Student: The target is the molybdopterin synthase sulfur carrier subunit from Pyrenophora tritici-repentis.

Target sequence: MAPGKAPAGHFSILYFAAASTFTGKTSEHLPAPVRARHVFTMLEERYPGIGDKVLSSCAVTVNLEYVDIGEEDAEQQIEEGDEVAIIPPVSSG

Starting minibinder: HNLLEKLSNKLINKVKSGEIDVHEALIKFVSAVKNDPELRKEWRRLVGSDSKKAKKKAAKEKLKKLKDEIEKVSGHKVPEDIFDWLVEKMAAL

Folding the sequences together gives this model.
Amino acid sequence: MAPGKAPAGHFSILYFAAASTFTGKTSEHLPAPVRARHVFTMLEERYPGIGDKVLSSCAVTVNLEYVDIGEEDAEQQIEEGDEVAIIPPVSSG
Amino acid sequence: HNLLEKLSNKLINKVKSGEIDVHEALIKFVSAVKNDPELRKEWRRLVGSDSKKAKKKAAKEKLKKLKDEIEKVSGHKVPEDIFDWLVEKMAAL
């Protein structure tokens, strides 16, 4: 099921495939605003080990647009109501 | 002419060449249709204006055609949770 509308002051995050398995969730709401680079920090605090085991190989979208969280888009602001998707790689990717 | 078919063929060719993976192709298709009024208009015409269930079924059938082609040319599968997420996006357009 797609996530419901985020509460005020929150964005939605979606976990797919291995990310869903690691977190035990398909989605959740997290506090906004936050800079894109801090999303991974928030996730590591909540799910110890996710950085090395999942996020290091994942692509990320914000509102269906790919973002480079580690470099060019690290300062991009994630706003209330935004949708962030954690997309693990295909087998050869 | 058929703007959706041209977009699909472009993305299929990029998957075939290895420029993008199967996740990227579907996500870029959905993002392009969401953000381009002419593509969105054509999509709505193809999906129709019937009930919400009929729209979702039509959107799923249409998106599945692209999914099947990119899987065929790449040999990689799109996870069902990612596909279902994107169907919901397309059905809401």

All structures and binding outcomes here are computed, not measured.

How does K28V+I82V affect recognition? The binder's Lys28 only grazes target Tyr66, and its Ile82 rests against target Phe16.

Tutor: Predicted recognition suffers, so the start remains the working design. Val82 still meets Phe16, but Val28 has no lasting contact, and binder His23 trades its hydrogen bond to target Pro88 for one to Tyr66. The shorter side chains may let the binder settle differently.

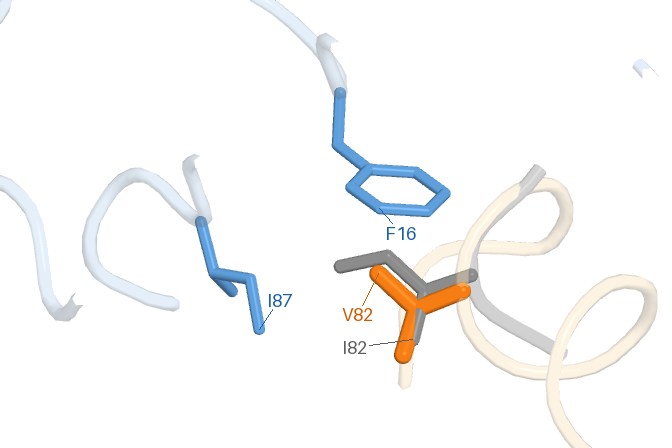
I82V beside target Phe16 and Ile87, with the old side chain gray, the new one orange and target residues blue. These views use one predicted model apiece and draw its polar contacts as dashes; only those that persist from model to model count as bonds in the text.

Student: Would you keep H23Y+E24F+K34F+H76S? Binder His23 touches target Ile87, Pro88 and Val90. The binder's Glu24 and His76 hydrogen-bond to target Tyr66 and Ser92 respectively, and its Lys34 brushes Asn63 and Leu64.

Tutor: Drop it; predicted binding suffers greatly. Tyr23 extends to target Pro89, Phe24 to Ala59, and Phe34 leans on Leu64, but the hydrogen bonds to Tyr66, Ser92 and, from binder Ser31, to Glu65 disappear. The added aromatic contact may not repay those losses.

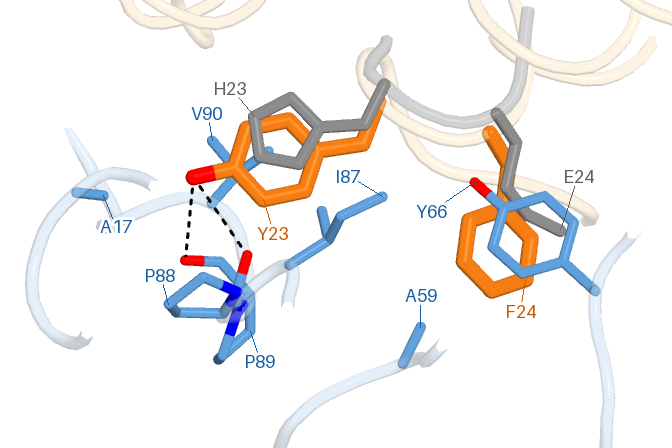
H23Y and E24F with target Tyr66, Ile87, Pro88, Pro89 and Val90.

Student: Explain what L26M+H76E+K77H does. Of these binder residues, only His76 holds the target, at Ser92.

Tutor: It slightly enhances predicted binding and becomes the working design. Glu76 lies against target Val90, and His77 makes a backbone-to-backbone hydrogen bond with target Ser91. Binder Ser31 and Lys34 also gain bonds to the target backbone at Leu64 and Asn63. A better fit along the target's tail may contribute.

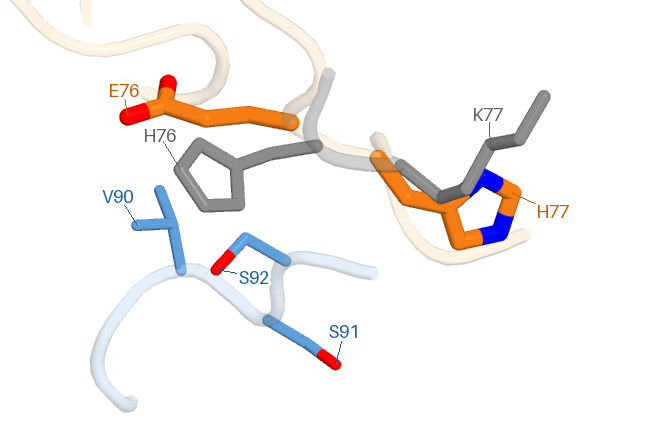
H76E and K77H beside target Val90, Ser91 and Ser92.

Student: Help me understand recognition with S31H+E76Y. Binder Ser31 touches target Leu64 and bonds to its backbone, while Glu76 meets target Val90.

Tutor: Predicted recognition looks essentially the same, and the working design stays. His31 contacts target Leu64 and Glu65, and Tyr76 covers Val90 through Ser92. Binder positions 31, 34 and 35 lose hydrogen bonds, which may cancel the extra packing.

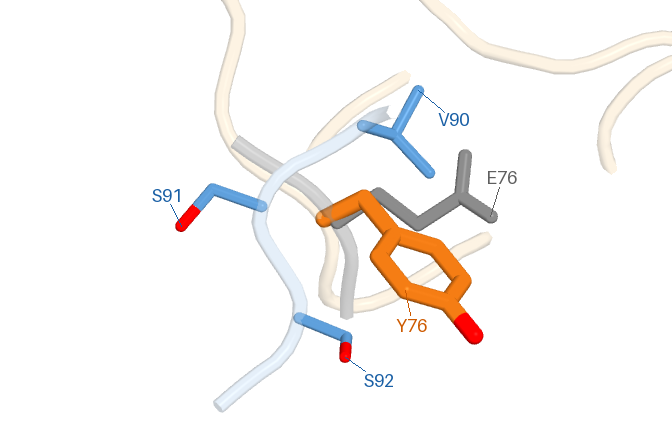
E76Y alongside target Val90, Ser91 and Ser92.

Student: Would you keep or drop K34Y+D81Y+I82M+W85F? Binder Lys34, Asp81 and Trp85 hydrogen-bond to target Asn63, Ala17 and Glu83 respectively. Asp81, Ile82 and Trp85 gather around target Phe16, with Trp85 also covering target Leu14, Leu64 and Ala85.

Tutor: Drop it; predicted binding is far worse. No reliable bound arrangement emerges, so new contacts cannot explain why. Reshaping so much around Phe16 may spoil the fit, but no single change can be blamed.

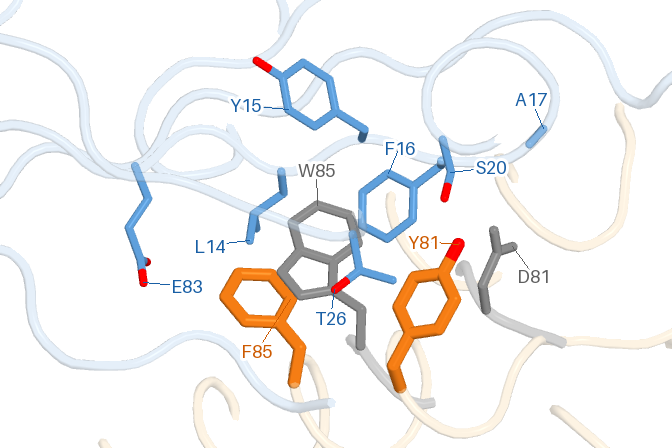
W85F and D81Y with target Leu14, Phe16, Ala17 and Glu83.

Student: What does D21N+K62M do to binding? Binder Asp21 touches target Val90, and binder Lys62 has no lasting target contact.

Tutor: It enhances predicted binding, and this mutant becomes the working design. Asn21 still touches Val90, Met62 finds no partner, and binder Glu24 loses its backbone bond to target Tyr66, so the contacts don't explain the gain. Removing a charge beside nonpolar Val90 is one possible reason.

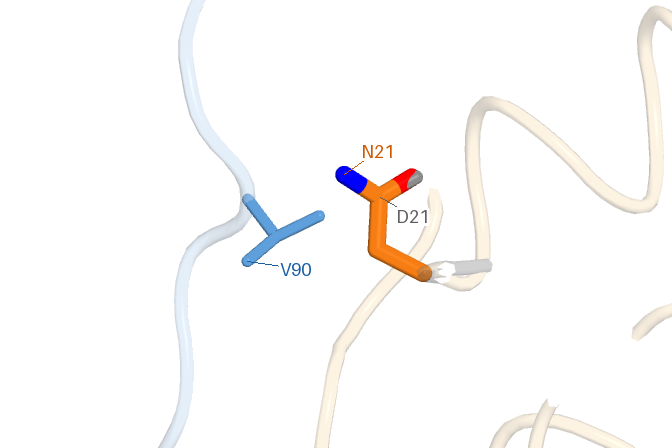
D21N next to target Val90.

Student: How well is the target recognised with E38K+K67R? Neither binder residue engages it steadily.

Tutor: About equally well in the prediction, so neither change is carried forward. Both new side chains stay off the target, which probably explains it, although binder His77 gains contacts with target Ser92 and Gly93.

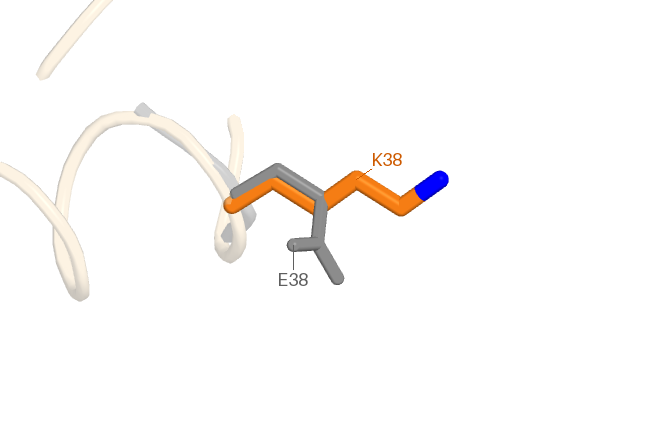
E38K, with no target residue near enough to draw.

Student: Is E24F+E76F one to keep or drop? Binder Glu24 lies against target Tyr66, and binder Glu76 against Val90.

Tutor: Either way; predicted binding doesn't shift, and the working design stands. Phe24 keeps Tyr66 and Phe76 spreads from Val90 to Ser92, but binder Ser31 loses its hydrogen bonds to target Leu64 and Glu65. Gains and losses may balance.

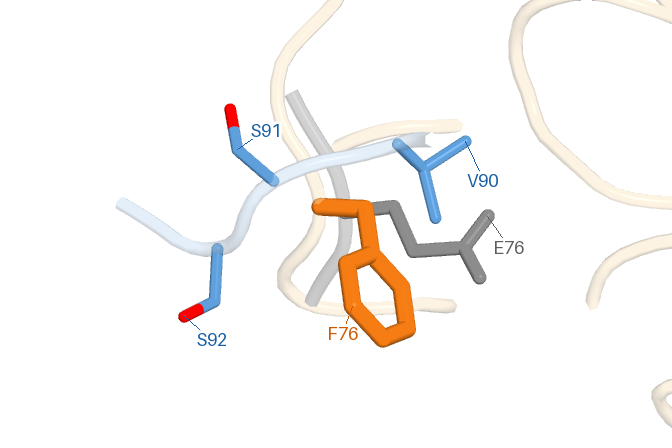
E76F with target Val90, Ser91 and Ser92.

Student: Explain the effect of N35Y+G75T+D81I+W85Q. Binder Asn35 bonds to target Glu65, and Gly75 skims the target's tail. The binder's Asp81 meets Phe16 and Ala17, while its Trp85 covers the nonpolar patch around Phe16 and bonds to Glu83.

Tutor: It severely impairs predicted binding and is dropped. The binder's placement is too uncertain to read contacts from. Disturbing several hydrogen bonds and the nonpolar packing together could be responsible.

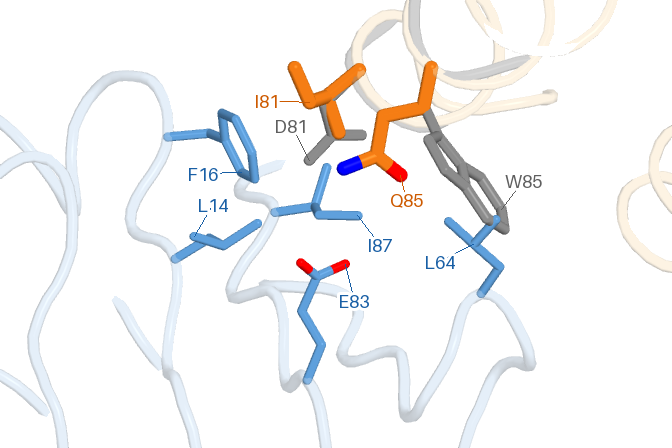
W85Q and D81I, with the old binder laid onto the new pose, near target Leu14, Phe16, Leu64, Glu83 and Ile87.

Student: I wonder how L11Y+K56I+E61K+P79N affects recognition. None of these binder residues has a consistent target contact.

Tutor: Predicted recognition improves, making this the working design. Asn79 just brushes target Phe16 and Ala17, and the others stay off the target. Binder Val22 gains contact with Val90, and binder Glu24 and Lys28 engage Tyr66 more, though Asp81 loses its bond to Ala17. The benefit may be indirect, through how the helices sit, and cannot be assigned to one change.

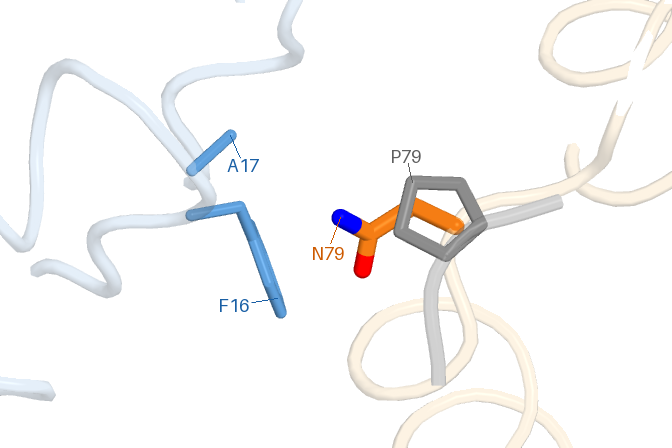
P79N near target Phe16 and Ala17.

Student: Would you keep G75H+E76W+N79M? In this binder loop, Gly75 skims the target's tail, Glu76 meets Val90, and Asn79 grazes Phe16 and Ala17.

Tutor: Either way; expected binding is about the same, so the working design stays. His75 hardly engages, Trp76 spans target Val90 through Ser92, and Met79 meets target Ala17 and Pro88. Binder His23 lets go of Ile87 and Pro88, perhaps offsetting those additions.

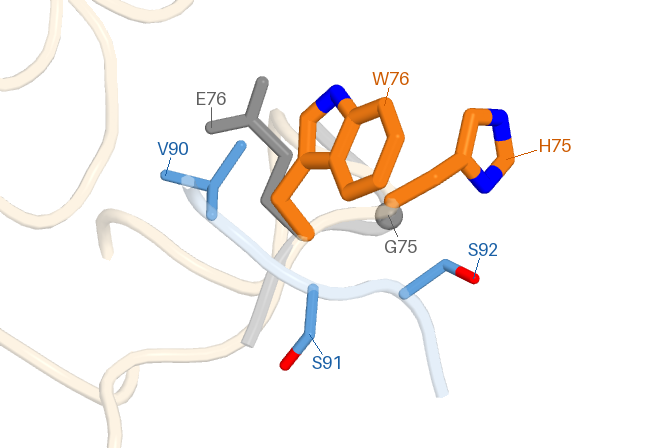
E76W and G75H beside target Val90, Ser91 and Ser92.

Student: Tell me what H23V+K89D does. Binder His23 touches target Ile87 and Val90 and bonds to the Pro88 backbone. Binder Lys89 touches target Leu64 and forms a salt bridge with Glu83.

Tutor: It impairs predicted binding and is set aside. Val23 retains only Val90, and its side chain cannot hydrogen-bond. Asp89 puts a negative charge near negative Glu83, probably turning attraction into repulsion. Either change could account for the decline.

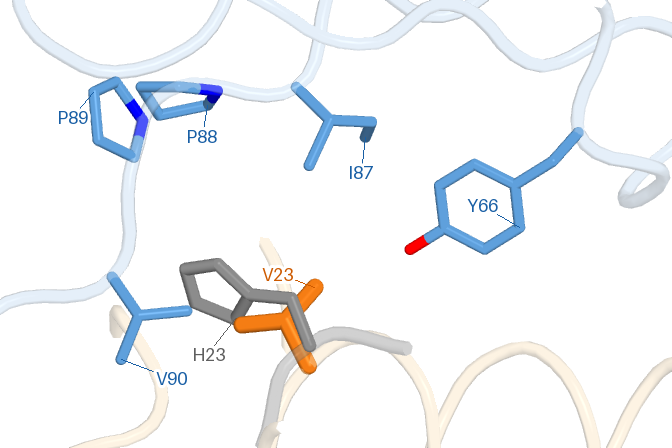
H23V among target Tyr66, Ile87, Pro88, Pro89 and Val90.

Student: What happens to recognition with K41A+K57R+H77K? Binder Lys41 and Lys57 lack regular target partners, while His77 bonds to target Ser91 and touches Ser92 and Gly93.

Tutor: Modelled recognition is essentially unchanged, and the working design is retained. Positions 41 and 57 remain unengaged, and Lys77 keeps the Gly93 contact and the Ser91 bond. That bond joins backbones, which likely explains why either side chain serves.

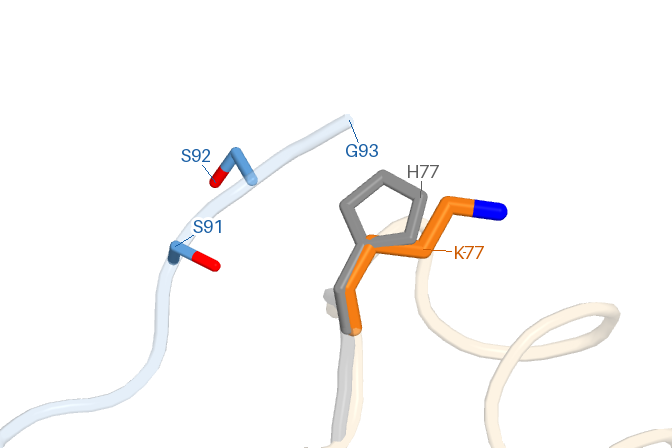
H77K with target Ser91, Ser92 and Gly93.

Student: Keep or drop V30Y+W85I? Binder Val30 scarcely reaches target Leu64. Binder Trp85 covers target Leu14, Phe16, Leu64, Ala85 and Ile87 and bonds to Glu83.

Tutor: Drop it; computed binding falls sharply, with no dependable placement on the target. Bulky Tyr30 might crowd the interface, or branched Ile85 might fit the patch poorly. This mutant cannot separate the two.

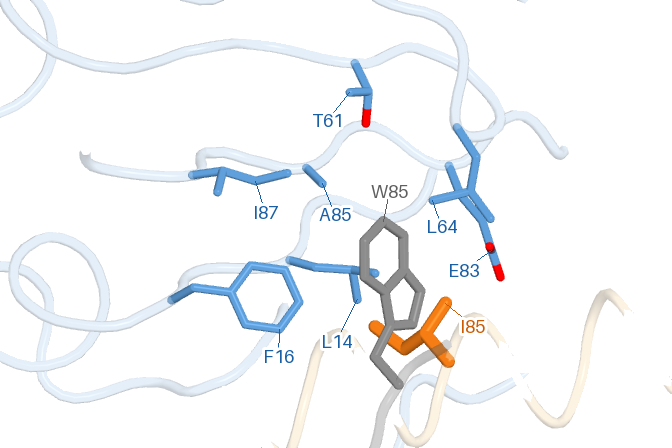
W85I with target Leu14, Phe16, Leu64, Glu83, Ala85 and Ile87.

Student: Explain what N35K+N79M+W85N+E88I does. Binder Asn35 bonds to target Glu65, Asn79 grazes target Phe16 and Ala17, Trp85 covers that same patch, and binder Glu88 has no steady partner.

Tutor: It leaves predicted binding about unchanged, so the working design stays. Asn85 touches only Phe16, but Lys35 forms a salt bridge with Glu65, Met79 meets Ala17, and binder Asp81 regains its Ala17 bond. These may compensate for the lost ring. In this combination, at least, tryptophan appears replaceable.

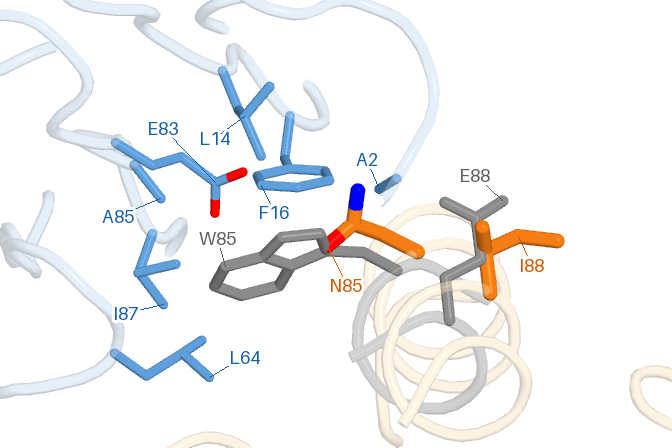
W85N and E88I near target Leu14, Phe16, Leu64 and Glu83.

Student: Help me understand the effect of H23N+E76H+H77P+I82L on recognition. Binder His23 holds target Ile87, Pro88 and Val90, Glu76 and His77 line the target's tail, and Ile82 meets target Phe16, Ile87 and Pro88.

Tutor: Predicted recognition suffers badly, and the mutant is dropped. Asn23 keeps only Val90, Leu82 keeps only Phe16, and His76 and Pro77 disengage. Proline restricts the backbone and lacks an amide hydrogen, so it may disrupt the pairing with target Ser91, while the lost contacts at Ile87 and Pro88 may add to the cost.

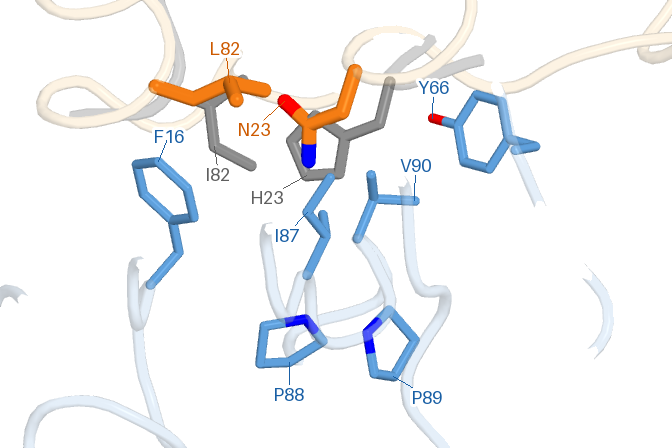
H23N and I82L with target Phe16, Ile87, Pro88 and Val90.

Student: Which design comes out best overall?

Tutor: The one carrying L26M+H76E+K77H, D21N+K62M and L11Y+K56I+E61K+P79N. It is predicted to bind far better than the start, with a confidently modelled interface.

Final sequence: HNLLEKLSNKYINKVKSGEINVHEAMIKFVSAVKNDPELRKEWRRLVGSDSKKAKIKAAKKMLKKLKDEIEKVSGEHVNEDIFDWLVEKMAAL

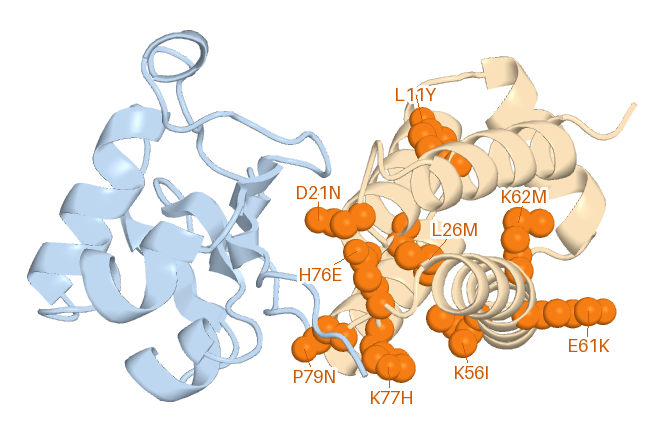
The final complex, with the target pale blue, the binder pale orange and side chains that differ from the start as orange spheres.

Student: What does this target want from a binder?

Tutor: The predictions favor nonpolar cover for target Phe16, Leu64, Tyr66 and Ile87, supplied by binder Ile27, Ile82 and Trp85, although Asn85 is tolerated alongside other changes. Around that, they favor binder His23 bonding to target Pro88, hydrogen-bond donors at 31, 34 and 35 facing target Asn63 through Glu65, and positive Lys89 opposite target Glu83.

Along the target's tail, they favor a backbone at binder position 77 that can pair with Ser91, and possibly a neutral residue at 21 beside Val90. Glutamate suffices at 76, where mutants with larger aromatic rings add contact without predicted gain.

Because changes come in groups, the cautions are inferences. The predictions favor avoiding a negative charge at binder position 89, proline at 77, replacements for His23 or Ile82, and added bulk that costs existing hydrogen bonds.